The target was a lasso peptide biosynthesis PqqD family chaperone from Streptomyces.

Target sequence: MSYSLAPHVAAAETDDGMVLLHETTGRYWMLNTTGAAVVRSLRQGKEVAEIVDELSARFSLDITRVTADVDALLKRLTEAGLVTR

Starting nanobody, numbered sequentially along its chain: QLQLQESGPGLVKPSETLSLTCTVSGGSVISDGYSNGWIRQPPGKGLEWIGHIFSSGRTNYNPSLENRVTISVDTSKNQFSLKLSSVTAADTAVYYCARGRRVNPFFWEFEVRGQGTLVTVSS

In silico complex, binder last:
Amino acid sequence: MSYSLAPHVAAAETDDGMVLLHETTGRYWMLNTTGAAVVRSLRQGKEVAEIVDELSARFSLDITRVTADVDALLKRLTEAGLVTR
Amino acid sequence: QLQLQESGPGLVKPSETLSLTCTVSGGSVISDGYSNGWIRQPPGKGLEWIGHIFSSGRTNYNPSLENRVTISVDTSKNQFSLKLSSVTAADTAVYYCARGRRVNPFFWEFEVRGQGTLVTVSS
């Protein structure tokens, strides 16, 4: 199962993260470096499990915590209409 | 109830600096866990993110605009502001100020809070 950016969602890279803007509602989310990496990987078509593995290795983070944080992020982005399954 | 209101000139000449102010009422412009930002909507187009400023004073700007954008805070007036330098007709838009809150360590949630103000760049 994979996620993608919803229609009419613009992404802007920043120095230390990313901004996702819903172009019709004006709601937006600022993501830090880790959150931005998640969204970049989703846009490349990667599955959640692969994203979690890469983030854990790249940032030397506990995989259980990364899994929980990635799941929470995706849930919030879905509720905000920024990401779809 | 916190409210945001945009103000500033509706007409700006090309090559000059667009300057807008957002007045915060019902709360403090600086508050831990909150940040302030600007978005705009050019005529007939979707909304575009401009930038935001954190309570620490740190800013993030849209890379497509970053050399031209300054966002700052005036705590004595409970306001934050936008300056966009070297404007052209492409900068004609409705400008909105917005306020965000930290949701967790990875991200902040913002929404459009003001009613918007049209700025036209024209000779």
């Amino acid at each position: 199962m994979s996620y993608s950016l919803a229609p009419h969602v613009a992404a802007a890279e920043t120095d230390d993260g990313m901004v996702l803007l819903h172009e019709t509602t004006g709601r937006y989310w600022m993501l830090n470096t880790t959150g931005a990496a998640v969204v970049r990987s989703l846009r490349q078509g990667k599955e959640v499990a692969e994203i979690v593995d890469e983030l854990s290795a790249r940032f030397s983070l506990d995989i259980t915590r990364v899994t929980a944080d990635v799941d929470a992020l995706l849930k919030r982005l879905t509720e905000a209409g920024l990401v779809t399954r | 109830q916190l409210q945001l209101q945009e103000s500033g000139p509706g007409l700006v000449k090309p090559s000059e600096t667009l300057s807008l102010t957002c007045t915060v009422s019902g709360g403090s412009v600086i508050s831990d866990g909150y940040s302030n930002g600007w978005i705009r909507q050019p005529p007939g187009k979707g909304l575009e993110w401009i930038g935001h400023i954190f309570s620490s004073g740190r800013t993030n700007y849209n890379p497509s605009l970053e050399n031209r954008v300054t966002i700052s805070v005036d705590t004595s007036k409970n306001q934050f502001s936008l300056k966009l330098s070297s404007v052209t007709a492409a900068d004609t838009a409705v400008y909105y100020c917005a306020r965000g809150r930290r949701v967790n360590p990875f991200f902040w949630e913002f929404e459009v809070r003001g009613q918007g103000t049209l700025v036209t760049v024209s000779s």

Every complex described here was modelled, and every binding outcome is a prediction drawn from those models rather than a measurement.

The first mutant carried two changes in the binder's CDR3 loop, Phe106Leu and Phe107Arg, and predicted affinity fell. Phe106 had rested against the target's Asn32, Thr34 and Asp69, while Phe107 had sat among its Trp29, Leu31, Leu73 and Arg76. The mutant could not be placed reliably on the target. An arginine would plausibly be unwelcome in that largely hydrophobic patch, beside another positive charge, but the two changes could not be judged separately. The starting sequence remained the working design.

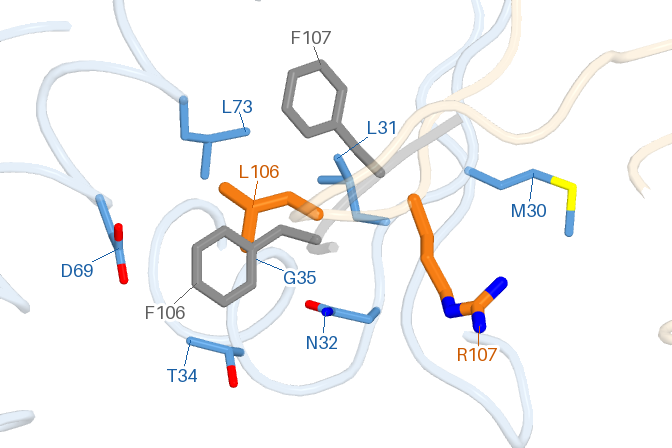
Phe106Leu and Phe107Arg near the target's Leu31, Asn32, Asp69 and Leu73, with old side chains in gray, new ones in orange and target residues in blue. These views use one predicted model apiece and draw its polar contacts as dashes; a bond that most other predictions lack is treated as absent in the text.

Val103Ile, also in CDR3, left predicted affinity essentially unchanged. The valine had only grazed the target's Arg76, and the isoleucine, one carbon larger, settled against it. That added contact apparently counted for little, and the change was not kept.

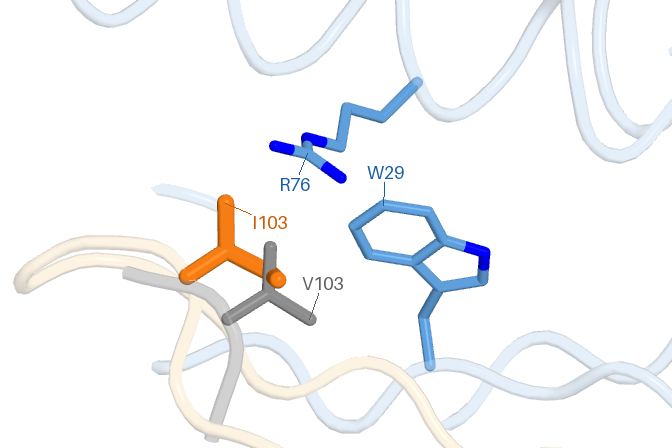
Val103Ile beside the target's Trp29 and Arg76.

Further along the loop, Pro105Arg was predicted to boost binding. Proline had offered a backbone hydrogen bond to the target's Asn32. Arginine preserved it, formed a salt bridge with the target's Asp69 and lay against its Arg65, while the binder's Phe106 gained contact with target Gly35. The salt bridge and extra packing probably outweighed the repulsion between the two arginines. This mutant became the working design.

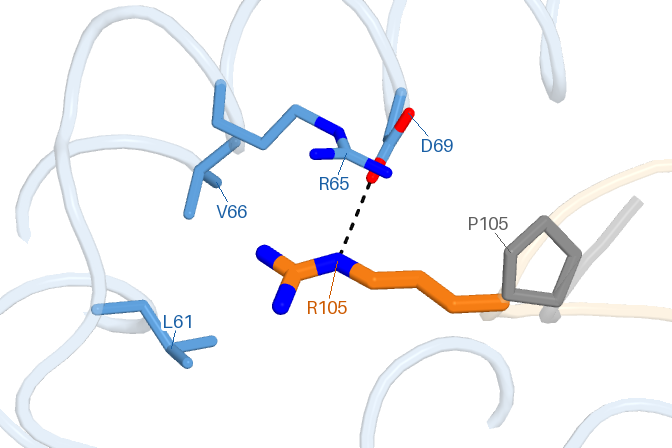
Pro105Arg with the target's Arg65, Val66 and Asp69.

With Phe110Arg in CDR3, predicted affinity fell. Phe110 had paired its backbone with that of the target's Tyr28 and leaned on the same residue. Arginine did both and added a hydrogen bond to the backbone of target Gly26, but it also pressed close to the like-charged target Arg27. The binder's framework residues Ile39, Leu47 and Trp49 each lost some packing. Trading an aromatic ring for a repelling charge seemed a poor exchange, and Phe110 stayed.

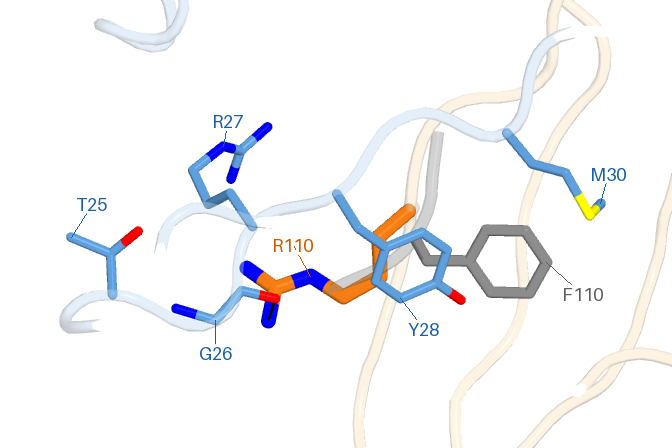
Phe110Arg alongside the target's Gly26, Arg27 and Tyr28.

In CDR2, Arg58Gly was predicted to diminish binding. The arginine had formed a salt bridge with Asp16 in a target loop, whereas glycine, with no side chain, made no lasting contact. Losing that charge pair was the simplest explanation, although the hydrogen bond from the binder's His52 to target Tyr28 disappeared too. The working design kept Arg58.

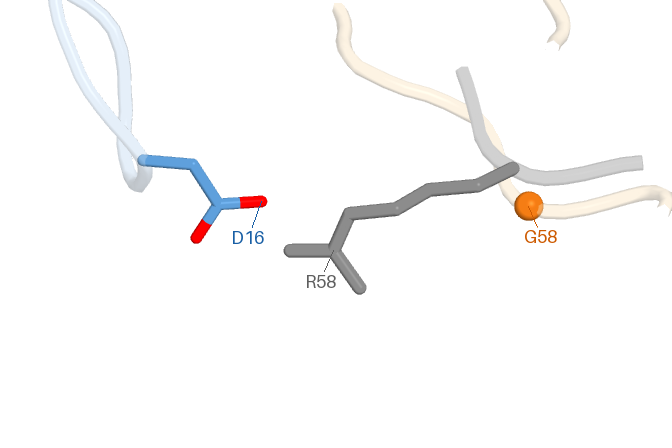
Arg58Gly opposite the target's Asp16.

The next mutant was Phe107Gln, and its predicted affinity fell. Glutamine still reached the target's Trp29, Leu31 and Leu73, but no longer lay against Arg76 as the phenylalanine had. A flexible, polar amide probably covered these hydrophobic side chains less well than a broad ring, even though it touched the same ones. The change was dropped.

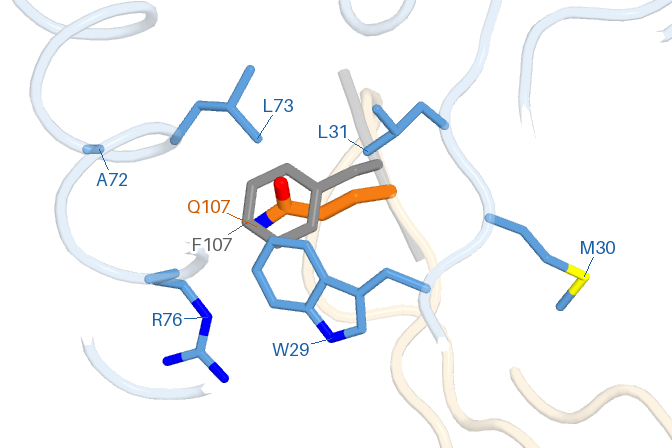
Phe107Gln among the target's Trp29, Leu31, Leu73 and Arg76.

Glu109Lys and Phe110Ile, made together in CDR3, were predicted to diminish binding sharply. Glu109 had formed salt bridges with the target's Arg27 and Arg76, and Phe110 had lain along its Tyr28. The model found no dependable arrangement for the new complex. Reversing a charge between two arginines was a likely cause, though the missing ring could also have mattered. Neither change was carried forward.

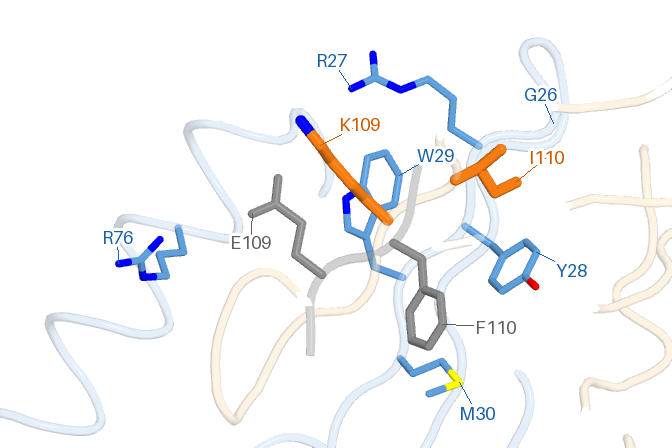
Glu109Lys and Phe110Ile with the target's Arg27, Tyr28, Trp29 and Arg76.

Then came Phe107Tyr, and predicted affinity rose substantially. Tyrosine kept the ring's contacts with the target's Trp29, Leu31 and Leu73, and it hydrogen-bonded to Arg76, which phenylalanine had simply rested against. The site appeared to suit an aromatic ring with a polar tip, as one might expect of a hydrophobic patch with a charged rim. Other shifts may have helped: the binder's Asn60 gained packing against target Thr14 and Met30, and the binder's Arg101 no longer sat close to target Arg76. The working design now carried Arg105 and Tyr107.

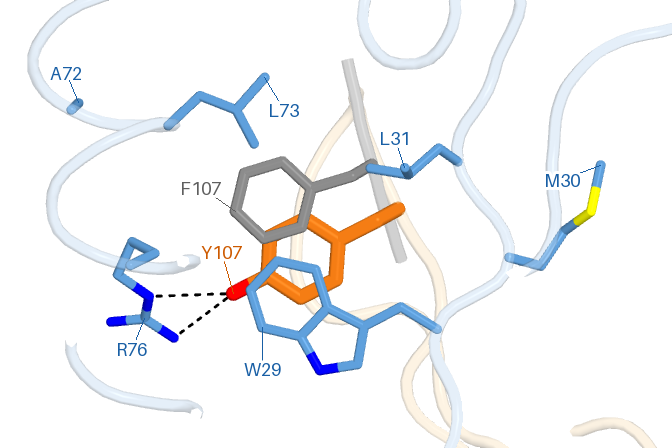
Phe107Tyr among the target's Trp29, Leu31, Leu73 and Arg76.

When Asn60Tyr in CDR2 was combined with Phe106Leu, predicted affinity fell. Tyr60 retained asparagine's hydrogen bond to the target's Asp16 and its contact with Met30, but lost Thr14. Leu106 actually touched more of the target than phenylalanine had, adding Gly35, Val70 and Leu73 to Thr34 and Asp69. Meanwhile, target Tyr28 lost a hydrogen bond from the binder's Trp49 and packing from its His52. This mutant alone could not show which change was responsible, and it was set aside.

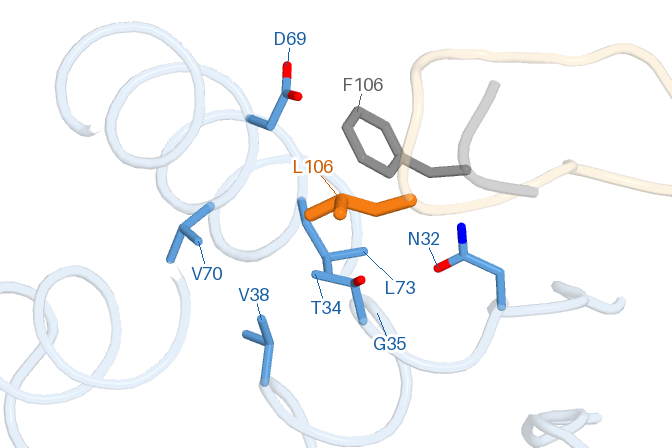
Phe106Leu with the target's Thr34, Gly35, Asp69, Val70 and Leu73.

The pair Arg58Ile and Trp108Glu was predicted to diminish binding severely. Arg58 had supplied the salt bridge to the target's Asp16, and Trp108, in CDR3, had paired its backbone with target Met30. No trustworthy bound position emerged, so the new contacts were unknown. Isoleucine could not replace a salt bridge, and glutamate would have put a charge near a hydrophobic methionine, so either might have hurt. Both were discarded.

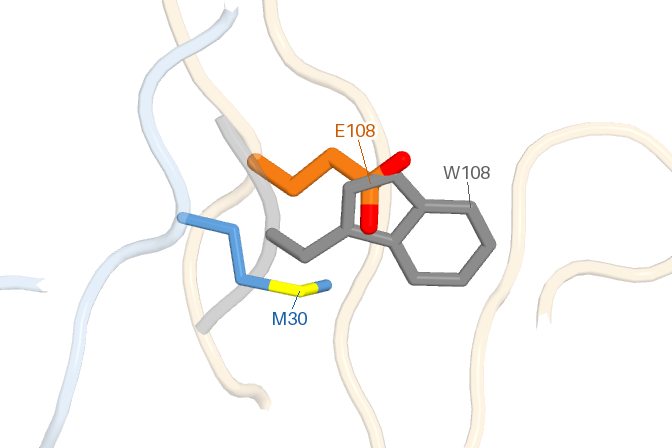
Trp108Glu next to the target's Met30.

Asn60Tyr was then made on its own, and predicted affinity fell steeply. The local contacts did not explain this, since tyrosine, like asparagine, touched the target's Thr14 and Met30 and hydrogen-bonded to Asp16. However, the binder's Trp49 and His52 both lost their hydrogen bonds to target Tyr28, and His52 lost its packing there as well. Both Tyr60 mutants had thus loosened the hold on Tyr28, suggesting that the bulky ring disturbed its neighbours. The milder fall of the earlier pair hinted that Leu106 had offset some of the damage. Asn60 stayed.

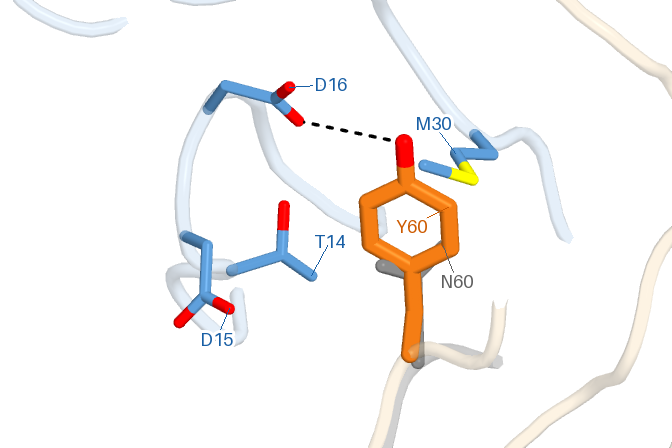
Asn60Tyr near the target's Thr14, Asp16 and Met30.

Gly37Ala in CDR1, together with Glu109Asp, brought a large fall in predicted affinity. Alanine, like glycine, only brushed the target's Tyr28. Asp109 kept the contact with target Trp29 and made a salt bridge to Arg27 that Glu109 lacked in the working design's model. Elsewhere, the binder's Ile39 and Leu47 lost packing along target Thr24 to Gly26. The added methyl or the shorter acid might have shifted the fit, but contacts at the changed positions did not account for so large a loss. The working design stood.

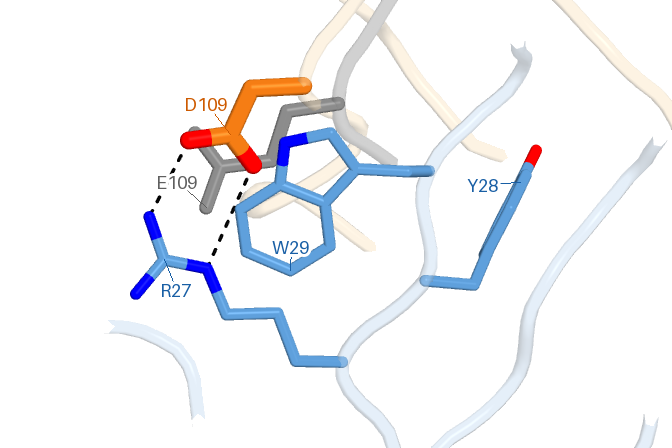
Glu109Asp beside the target's Arg27, Tyr28 and Trp29.

Another mutant joined Phe54Pro in CDR2 with Val112His in CDR3, and it was predicted to diminish binding greatly. Phe54 had made glancing contact with the target's Met30, and proline made no consistent contact at all. Val112 had nestled against target Gly26, whereas histidine merely skimmed Thr25 and Gly26. Proline may have distorted CDR2, or the larger, polar histidine may have fitted poorly where valine sat. Neither was adopted.

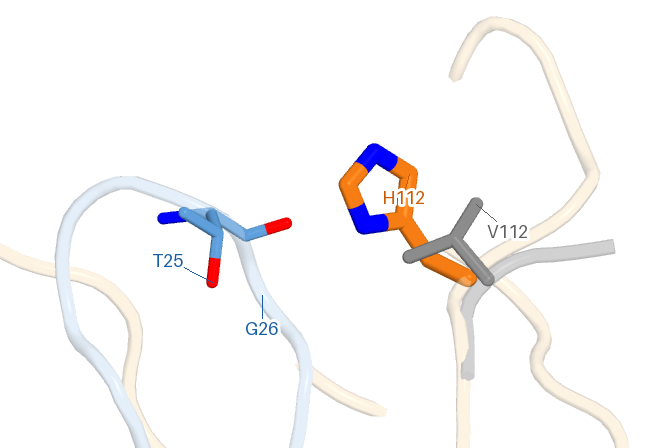
Val112His by the target's Thr25 and Gly26.

With the CDR3 change Glu111Trp, predicted affinity fell. Glutamate had hardly reached the target's Arg27, and tryptophan lay against it. In exchange, the binder's Leu47 lost contact with target Thr25 and Gly26, and its His52 stopped packing against target Tyr28. The large ring seemed to gain its contact at the expense of others, and it also removed a negative charge near an arginine. Glu111 was retained.

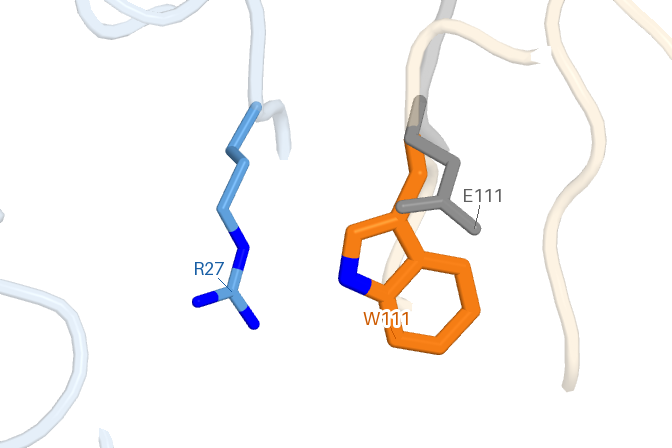
Glu111Trp and the target's Arg27.

Phe110Trp was predicted to diminish binding markedly. Both rings lay against the target's Tyr28, with the same backbone pairing, so the explanation probably lay around them. The binder's Ile39 and Leu47 lost contact with target Gly26 and Thr25, respectively, and its Trp49 lost the hydrogen bond to Tyr28. Taken with the earlier arginine, this suggested a space that fitted phenylalanine and could not take a longer or wider side chain without unsettling the framework contacts. Phe110 remained.

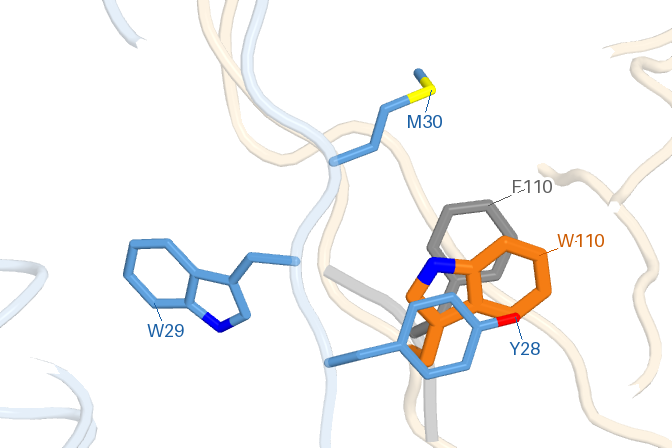
Phe110Trp alongside the target's Tyr28, Trp29 and Met30.

Phe106Leu was next paired with Trp108Tyr, and predicted affinity rose. Leucine kept the backbone hydrogen bond to the target's Asn32 and again reached beyond Thr34 and Asp69 to Gly35, Val70 and Leu73. Tyr108 paired with the backbone of target Met30 just as tryptophan had. The binder's Glu109 regained its salt bridge with target Arg76, while Tyr107 lost its hydrogen bond to that residue, so that bond was apparently dispensable. A branched leucine plausibly fitted between the target's helices better than a flat ring, although neither change was tested alone. Both entered the working design.

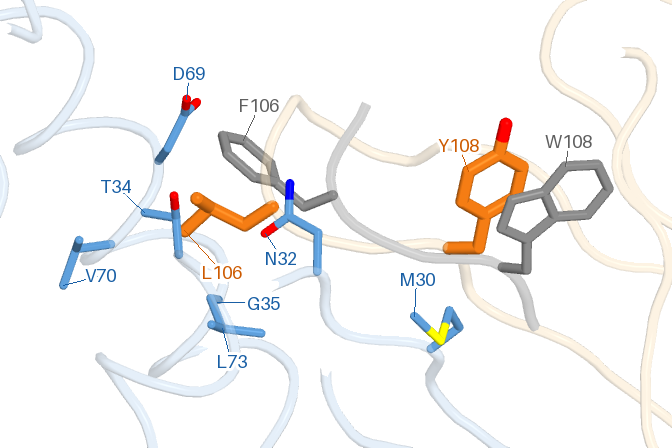
Phe106Leu and Trp108Tyr with the target's Met30, Asn32, Gly35, Val70 and Leu73.

Two serine changes in CDR3, Asn104Ser and Arg105Ser, were predicted to diminish binding. Asn104 had touched the target's Asp69 and hydrogen-bonded to its backbone, and the shorter serine held on to nothing. Ser105 kept the backbone hydrogen bond to target Asn32, and the arginine it replaced had by now no longer shown its salt bridge to Asp69. The binder's Leu106 also lost target Gly35 and Val70, suggesting that one or both of the longer side chains had helped seat the loop. The serines were not kept.

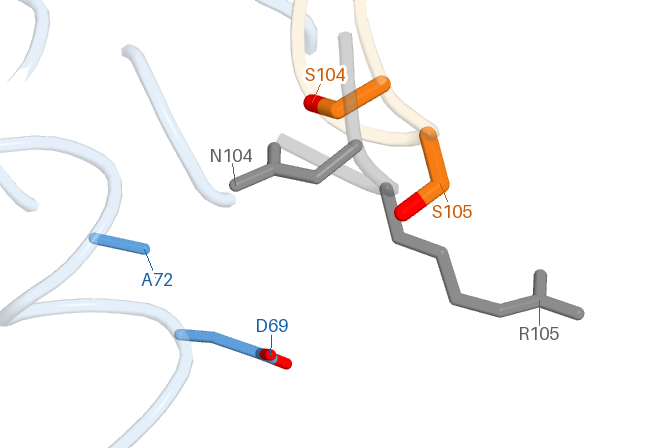
Asn104Ser and Arg105Ser near the target's Asp69 and Ala72.

With Leu106Arg, predicted affinity fell sharply. Arginine preserved the backbone pairing with the target's Asn32 and formed a salt bridge with Asp69, but gave up leucine's packing against Thr34, Gly35, Asp69, Val70 and Leu73. The binder's Trp49 and His52 also lost their hydrogen bonds to target Tyr28. A charge pair apparently could not pay for vacating this hydrophobic niche, even though arginine had been favored just one position away. Leu106 stayed.

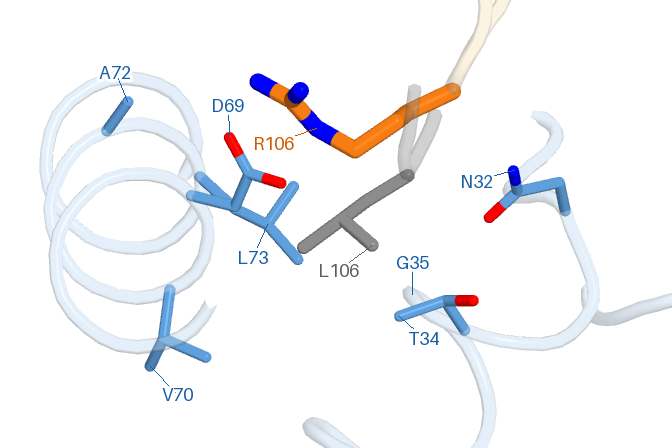
Leu106Arg among the target's Asn32, Thr34, Asp69, Val70 and Leu73.

Gly37Phe combined with Arg58Tyr was predicted to diminish binding by a wide margin. Gly37 had sat just within reach of the target's Tyr28, and Arg58 had paired with its Asp16. How this mutant would sit on the target remained uncertain. A phenyl ring in place of glycine might have crowded the interface, and tyrosine lacked the charge for a salt bridge, but their effects could not be separated. The mutant was rejected.

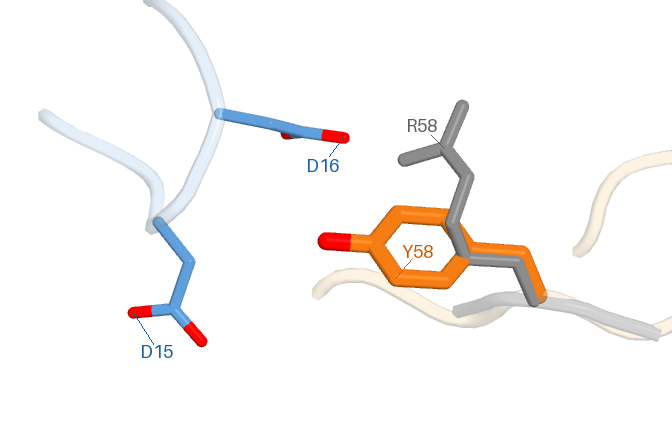
Arg58Tyr near the target's Asp15 and Asp16, with the mutant superimposed on the earlier design's pose.

The best design overall therefore carried Pro105Arg, Phe106Leu, Phe107Tyr and Trp108Tyr, all in CDR3. Its predicted affinity had risen far above that of the starting nanobody, and its interface was modelled with confidence.

Final sequence: QLQLQESGPGLVKPSETLSLTCTVSGGSVISDGYSNGWIRQPPGKGLEWIGHIFSSGRTNYNPSLENRVTISVDTSKNQFSLKLSSVTAADTAVYYCARGRRVNRLYYEFEVRGQGTLVTVSS

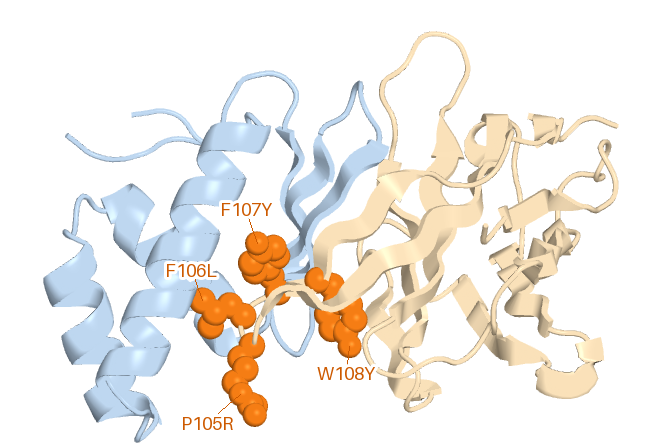
The whole final complex, with the target in pale blue, the binder in pale orange and the side chains that differ from the start as orange spheres.

Taken together, the predictions favored a binder whose CDR3 paired its backbone with the target's, through positions 106, 108 and 110 to target Asn32, Met30 and Tyr28. On that scaffold, they favored leucine at 106 for the hydrophobic niche by target Val70 and Leu73, accompanied by tyrosine at 108. Position 107 did best with an aromatic ring, especially tyrosine, against target Trp29, Leu31, Leu73 and Arg76, and position 110 with phenylalanine. Around this core, the preferred polar residues were asparagine at 104 and arginine at 105 near target Asp69, glutamate at 109 between target Arg27 and Arg76, and arginine at 58 with asparagine at 60 facing target Asp16.

The predictions disfavored positive charge at binder positions 106 and 110, and probably at 107 and 109, as well as removing it from 58. They also disfavored extra bulk at 60, 110 and 111, and possibly at 37. A new contact often brought no predicted benefit when the binder's Ile39, Leu47, Trp49 and His52 lost part of their hold on the target's stretch from Glu23 to Tyr28, so the favored design improved the fit of CDR3 while largely preserving that hold.